# Mutating a nanobody against an anti-sigma factor antagonist

The target is an anti-sigma factor antagonist from unclassified Candidatus Rokubacteria.

Target sequence: MEIAVRRESSLIIVDMAGEIDVNAVARIRDTLGDLTKAASPQIVVNLTGATYIDSSGLGILMAARREALKGGGRLALCGMTKDVRMVLELTRLNKFFEIYDDEATARARFT

Starting nanobody, numbered sequentially along the chain: QVQLVESGGGLVQAGGSLRLSCAASGFTISDASTWWYRQAPGKEREWVAAIYADDGKTWYADSVKGRFTISRDNAKNTVYLQMNSLKPEDTAVYYCNVLDLSRGSTTPQYWGQGTQVTVSA

In silico complex, binder last:
């Protein structure tokens, strides 16, 4: 699993590639923990490269969303693969997240 | 206060069956999605089956499809994993994990301590 942070003015893009699972949680928590503690964090998690997600991956994304909202910010998801989107829909987590088809659409909503 | 206790593991010969239980306390199991994971010696932990909170829809890893069945008994606040046609490669510690969606903006994830399943050739 690979994770990268891109910063553009007040917007933060977090790219996640590979398996977002129980074995990746520590890396994701460490990366998102710092970003979500900023004042009014504006975060887009780009899941274009994500091939898989499990309950641990879902849990850490939900926790990050909560921290972002607590700080007056936002966290959205974009670019979900078919398999990742299916898991969010089956768990009804799609109702908790702002979800966009791609990064360009998400960026337009975060200005 | 949330606890998950796995039970039902043991030693079984290949081709045999076991039924694992994940008994929950401190929350209502039907408000959560429950996932079974396993971890074989020297391997990373992997999920094998899930039952979702909504309509109780089930999902399985390819390696266990047709052999394992996850189910939920709301009266006993317990999730089960029926494991049939067991193979030596199913040998692992089995863990249950709960993702409880009913807790608002907090998404509590809880793990049990695990139960050992050993499948002899």
């Amino acid at each position: 699993m690979e994770i990268a942070v891109r910063r553009e003015s007040s917007l933060i893009i977090v790219d996640m590639a590979g398996e977002i699972d129980v074995n990746a949680v520590a890396r994701i928590r460490d990366t998102l923990g710092d970003l979500t503690k900023a004042a009014s964090p504006q975060i887009v998690v780009n899941l274009t490269g994500a091939t898989y997600i499990d309950s641990s991956g879902l849990g850490i994304l939900m926790a990050a969303r909560r921290e972002a909202l607590k700080g007056g910010g936002r966290l959205a998801l974009c670019g979900m693969t078919k398999d990742v989107r299916m898991v969010l829909e089956l768990t009804r987590l799609n109702k908790f997240f702002e979800i966009y088809d791609d990064e360009a659409t998400a960026r337009a909503r975060f200005t | 206060q949330v606890q998950l206790v796995e039970s039902g593991g043991g030693l079984v010969q290949a081709g045999g069956s076991l039924r694992l239980s994940c008994a929950a306390s401190g929350f209502t199991i039907s408000d959560a999605s429950t996932w079974w994971y396993r971890q074989a010696p020297g391997k990373e932990r992997e999920w094998v089956a899930a039952i979702y909170a909504d309509d109780g829809k089930t999902w399985y890893a390819d390696s266990v499809k047709g052999r394992f069945t996850i189910s939920r008994d709301n009266a006993k606040n317990t999730v089960y994993l029926q494991m049939n046609s067991l193979k030596p490669e199913d040998t692992a510690v089995y863990y249950c994990n709960v993702l409880d969606l009913s807790r608002g903006s907090t998404t509590p994830q809880y793990w049990g301590q695990g139960t050992q399943v050993t499948v002899s050739a």

All structures and binding effects described here are computed predictions, not measurements.

## Design 1

Q: Would mutating the nanobody's Lys57 to Val, in CDR2, make it a better binder?

A: Probably not; predicted binding is worse. Lys57 rests against target Leu90, whereas the mutant has no reliable pose. Valine may be too short to replace lysine's long hydrocarbon stem. The starting nanobody remains our template.

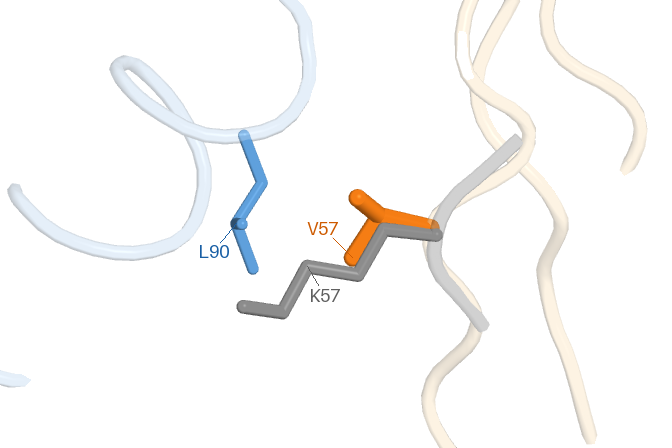
Lys57 to Val overlaid on the template's pose near target Leu90, with the old side chain gray, the new orange and the target blue. Dashes in these pictures mark polar contacts in a single prediction; the description keeps to bonds found in a majority of the models.

## Design 2

Q: Is combining Trp35 to Ile with Ser105 to Lys favourable or unfavourable?

A: Unfavourable, by prediction. Trp35 in CDR1 covers target Asp54, Ser55 and Val87, while Ser105 in CDR3 meets target Arg66. The mutant cannot be placed confidently. Lost aromatic surface or repulsion between lysine and arginine could be responsible; this design cannot separate them.

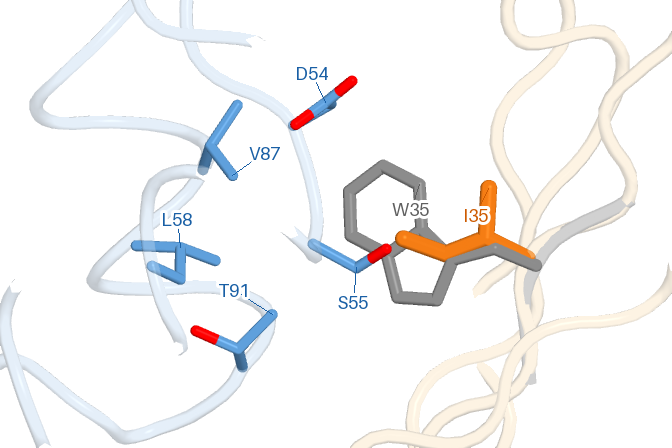
Trp35 to Ile, overlaid near target Asp54, Ser55 and Val87.

## Design 3

Q: Is Leu99 to Ser, in CDR3, likely to reinforce the interaction?

A: No, it is predicted to undermine it. Leu99 sits against target Ser55 and Leu58, and no convincing pose emerges with serine. A small polar group probably leaves that target leucine poorly covered.

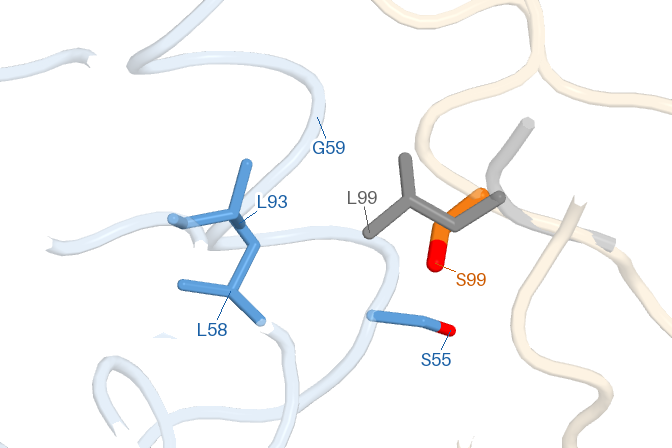
Leu99 to Ser, overlaid near target Ser55 and Leu58.

## Design 4

Q: So if I mutate Trp35 to Asn, does binding go down?

A: Yes, predicted binding drops. The template's indole ring spans target Asp54, Ser55 and Val87; with asparagine, the pose is uncertain. Hydrogen-bonding ability seems a poor substitute for that broad surface.

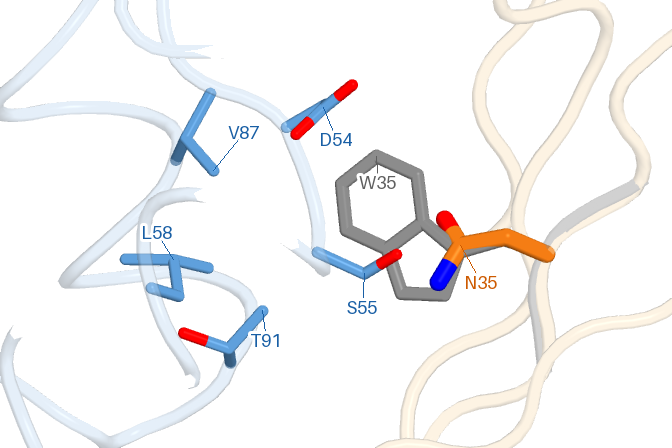
Trp35 to Asn, overlaid near target Asp54, Ser55 and Val87.

## Design 5

Q: Where does the nanobody's Asp54 to Trp mutation, in CDR2, land relative to the template?

A: On par in the predictions. Aspartate forms a salt bridge with target Arg92; tryptophan gives that up but still lies against the arginine. Elsewhere, binder Arg103, Thr106 and Pro108 gain packing against target Phe96, Arg66 and Met62, respectively, perhaps compensating. The template stays.

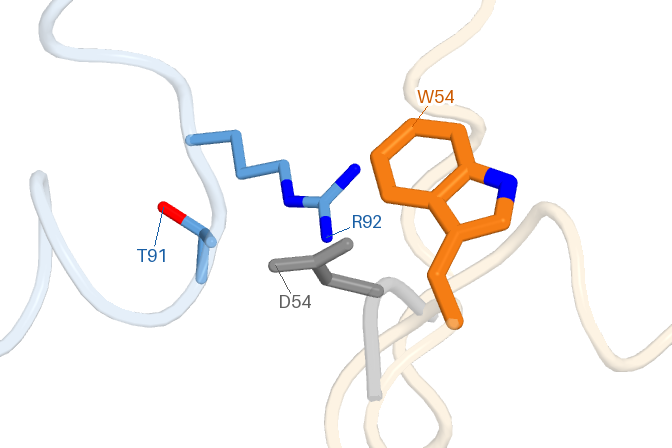
Binder Asp54 to Trp beside target Thr91 and Arg92.

## Design 6

Q: Would Asn97 to Ala plus Gly104 to Leu, both in CDR3, improve the binder?

A: Probably not; it looks worse when modelled, with no dependable pose. Asn97 hydrogen-bonds to target Ser55, which alanine's side chain cannot do. Gly104 has no consistent target contact, but leucine could crowd or stiffen the loop. Either mutation might explain the decline.

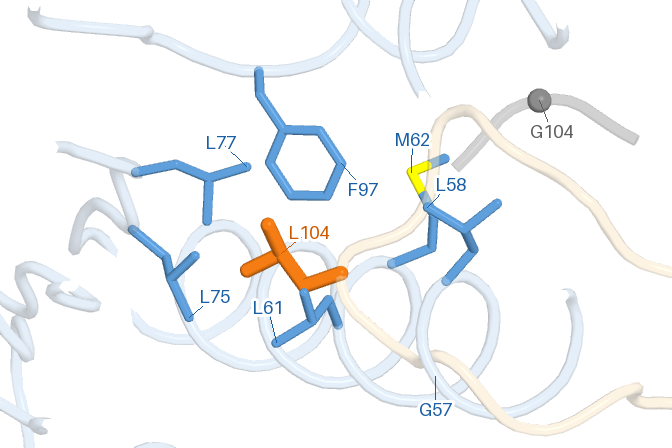
Gly104 to Leu, overlaid near target Leu58, Leu61 and Met62.

## Design 7

Q: Is Tyr52 to Met, in the nanobody's CDR2, favourable or unfavourable?

A: Favourable, the prediction says. Both side chains contact target Leu90 and Thr91, so the contacts alone do not explain the gain. Flexible methionine may fit this helical surface more comfortably than a rigid ring. This design becomes the template.

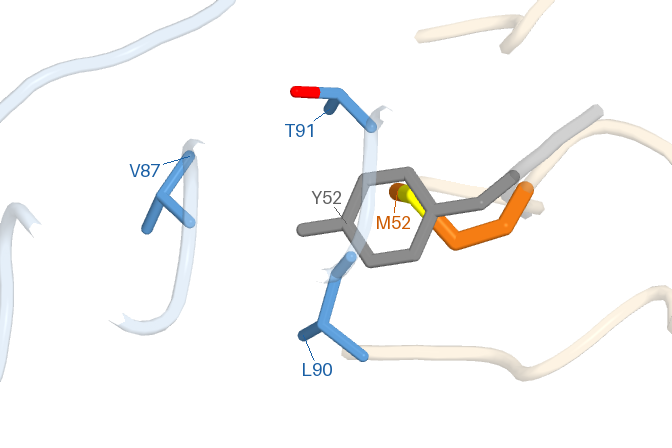
Binder Tyr52 to Met beside target Val87, Leu90 and Thr91.

## Design 8

Q: Are Trp35 to Tyr and Leu99 to Arg together likely to reinforce the interaction?

A: No, they are predicted to undermine it severely. In this template, Trp35 meets target Asp54 and Ser55, and Leu99 meets target Ser55 and Leu58. The mutant finds no clear binding position. The smaller ring, a charge beside the target's leucine, or both could be at fault.

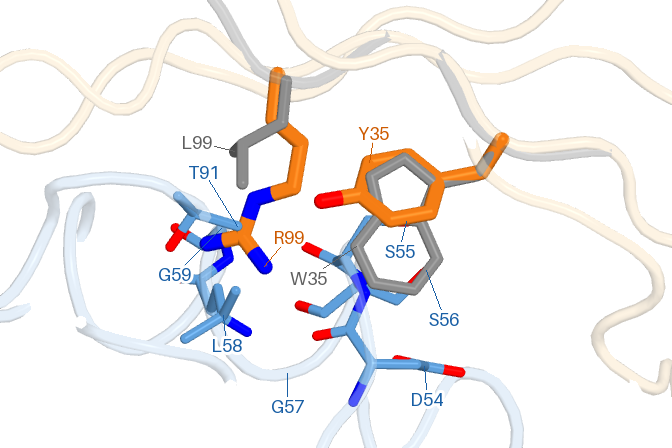
Trp35 to Tyr and Leu99 to Arg, overlaid near target Asp54, Ser55 and Leu58.

## Design 9

Q: If I mutate Ser33 to His, in CDR1, does binding go down?

A: Yes, computed binding drops sharply. Serine only grazes target Thr91, and the histidine mutant's placement is uncertain. A light contact need not mean spare room: a ring may simply not fit here.

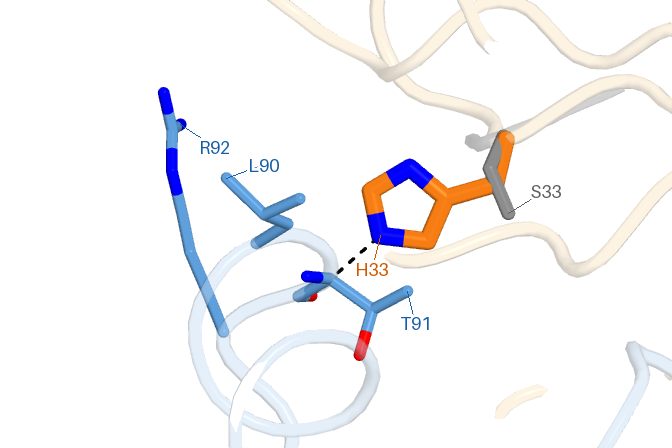
Ser33 to His beside target Leu90, Thr91 and Arg92.

## Design 10

Q: Where does Leu101 to Ala, in CDR3, land relative to the template?

A: Above it in predicted binding. Alanine keeps leucine's contacts with target Leu93 and Phe96. Binder Leu99 gains contact with target Thr91, while binder Ser105 loses a backbone hydrogen bond to target Arg66. Less bulk may let the loop settle better. Ala101 joins Met52 in the template.

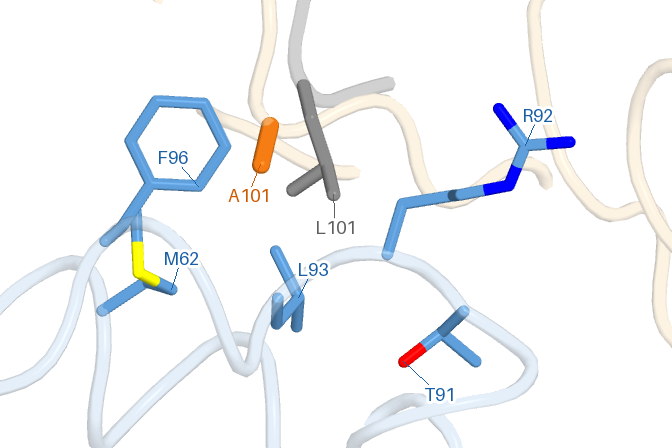
Leu101 to Ala beside target Leu93 and Phe96.

## Design 11

Q: Would Ser33 to Arg make the binder better?

A: Probably not; the prediction is far worse. Serine brushes target Thr91, while arginine yields no trustworthy pose. Taken with histidine, this suggests that position 33 tolerates bulk poorly.

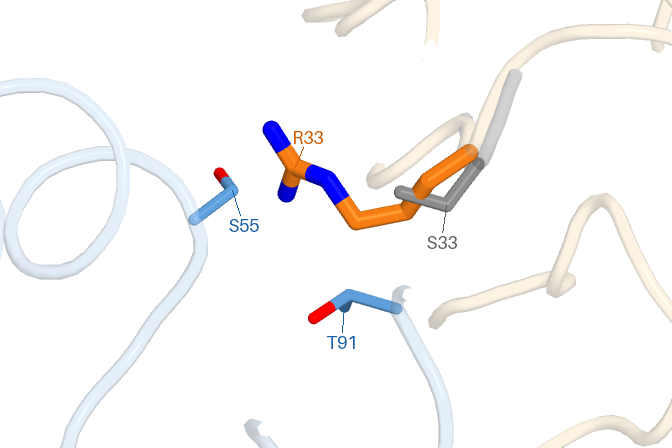
Ser33 to Arg, overlaid near target Ser55 and Thr91.

## Design 12

Q: Is Thr106 to Gly, in CDR3, favourable or unfavourable?

A: Neither; it is predicted to be neutral. Threonine's glancing contact with target Arg66 gives way to a hydrogen bond from glycine's backbone. The side chain appears dispensable, but the template keeps it.

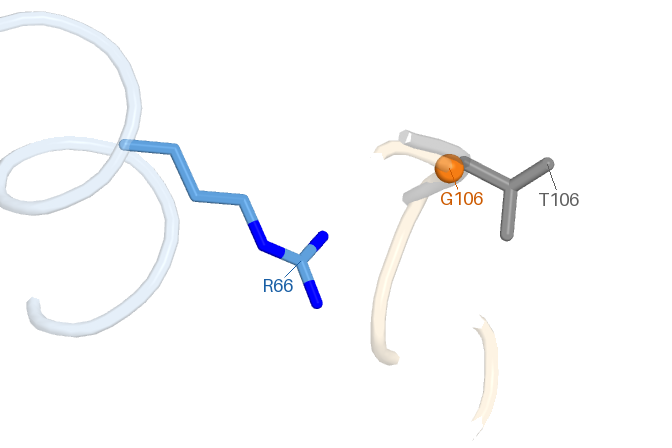
Thr106 to Gly beside target Arg66.

## Design 13

Q: Is Thr106 to Ile likely to reinforce the interaction?

A: No, it is expected to leave it much as it is. Isoleucine, like threonine, only skims target Arg66, so its extra hydrophobic surface probably goes unused. Binder Gln109 gains hydrogen bonds to target Ser56 without evident net benefit. The template is unchanged.

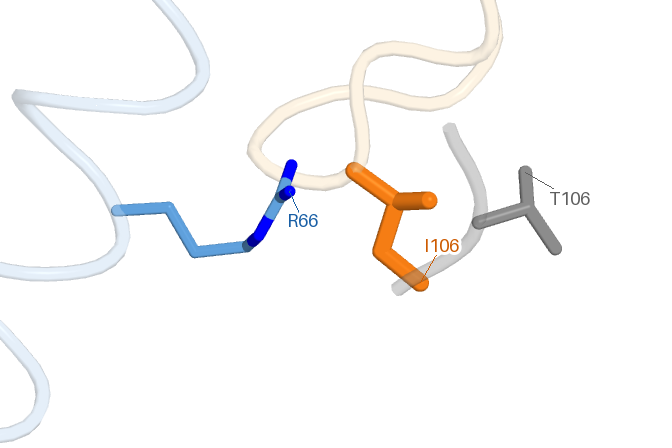
Thr106 to Ile beside target Arg66, with the template overlaid on the new pose.

## Design 14

Q: So if I mutate the nanobody's Asp54 to Glu, does binding fall?

A: No, predicted binding holds steady. The longer acid keeps the salt bridge to target Arg92, but its packing shifts to target Leu90, with which binder Trp59 loses contact. That looks like an even trade, and aspartate stays.

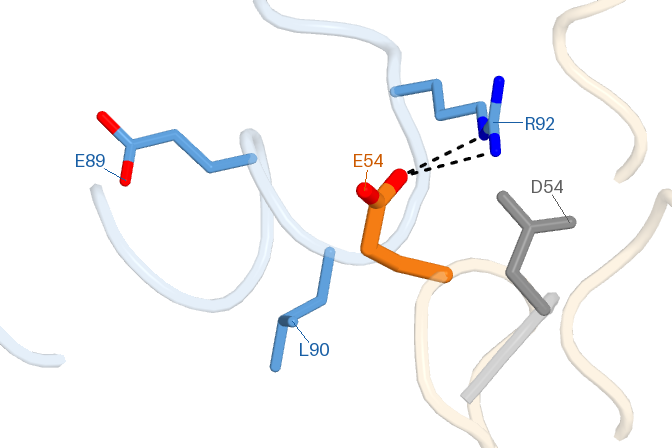
Binder Asp54 to Glu beside target Leu90 and Arg92, with the template overlaid on the new pose.

## Design 15

Q: Where does Arg103 to Gly plus Gln109 to Asn, both in CDR3, land against the template?

A: Above it, as modelled. Arg103 has no steady partner, whereas glycine lightly touches target Met62, Arg66 and Phe96. Gln109 brushes target Ser55, Ser56, Gly59 and Ile60; the shorter asparagine hydrogen-bonds to that Ser55's backbone.

Binder Pro108 gains contact with target Ala63, while binder Trp59 and Ala101 lose target Leu90 and Leu93, respectively. A more pliable loop or a better-placed amide could help, though neither mutation is tested alone. Both enter the template.

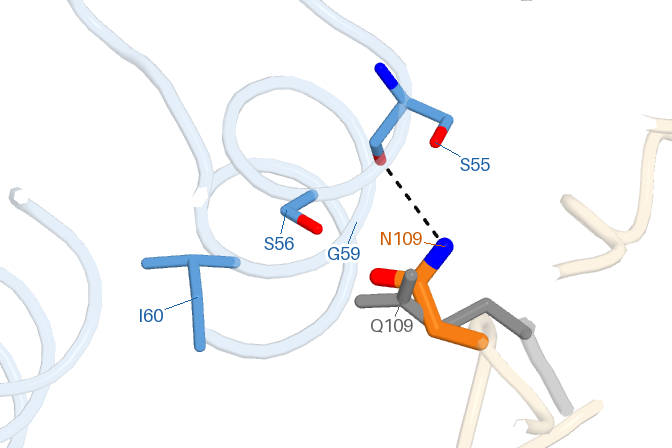
Gln109 to Asn beside target Ser55, Ser56, Gly59 and Ile60.

## Design 16

Q: Would Trp35 to Asn improve this updated template?

A: Probably not; predicted binding is far worse. Tryptophan still covers target Asp54, Ser55 and Val87, and asparagine again leaves the pose unresolved. The mutations carried forward apparently do not relieve the need for this ring.

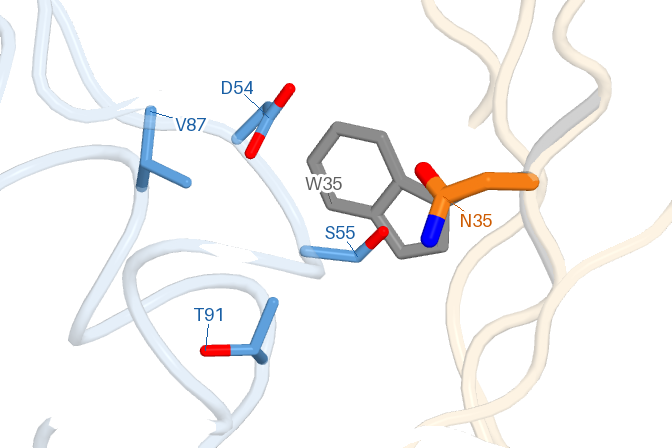
Trp35 to Asn, overlaid near target Asp54, Ser55, Val87 and Thr91.

## Design 17

Q: Is Asn109 to Arg favourable or unfavourable?

A: Strongly unfavourable, by prediction. Asparagine hydrogen-bonds to the backbone of target Ser55, while the arginine mutant has no credible pose. Its long, charged side chain may not fit against a helix that accommodates asparagine or glutamine.

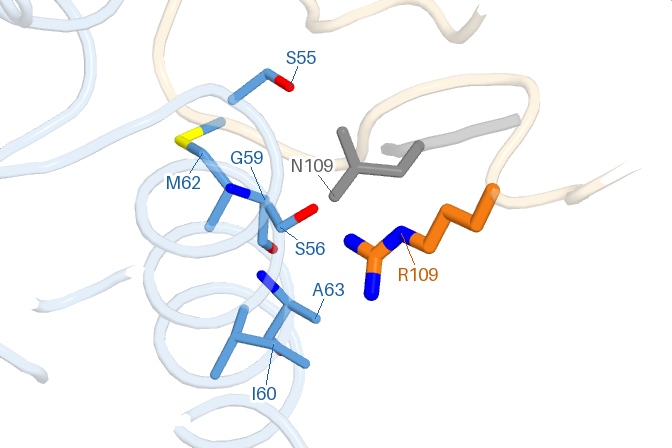
Asn109 to Arg, overlaid near target Ser55, Ser56 and Gly59.

## What the target wants

Design 15 is the best overall, carrying Tyr52 to Met, Leu101 to Ala, Arg103 to Gly and Gln109 to Asn. Its predicted binding is far better than the starting nanobody's, with moderate confidence in the modelled interface.

Final sequence: QVQLVESGGGLVQAGGSLRLSCAASGFTISDASTWWYRQAPGKEREWVAAIMADDGKTWYADSVKGRFTISRDNAKNTVYLQMNSLKPEDTAVYYCNVLDASGGSTTPNYWGQGTQVTVSA

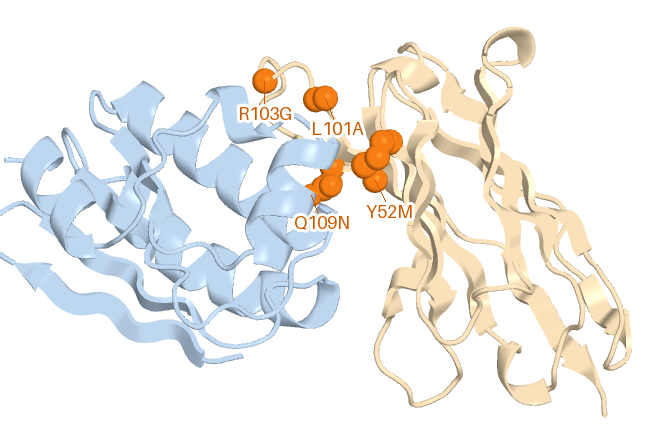
The final complex, with the target pale blue, the nanobody pale orange and its mutated side chains as orange spheres.

The predictions favour surrounding target Ser55 with both packing and hydrogen bonds. On the binder, that means a broad aromatic at Trp35, a hydrophobic side chain at Leu99, and probably short amides at Asn97 and Asn109. The framework's Tyr37, never mutated here, also hydrogen-bonds to target Asp54 and Ser55, while the equally untested Glu44, Arg45 and Trp111 cover target Val22 and Asn23.

Toward target Leu90 and Thr91, the predictions prefer methionine to tyrosine at binder position 52. In CDR3 they prefer small alanine at 101, and possibly glycine at 103. Binder positions 54 and 106, both facing target arginines, tolerate the substitutions tried.

The predictions argue against small polar replacements for binder Trp35 or Leu99, valine at 57, bulk at 33 and arginine at 109.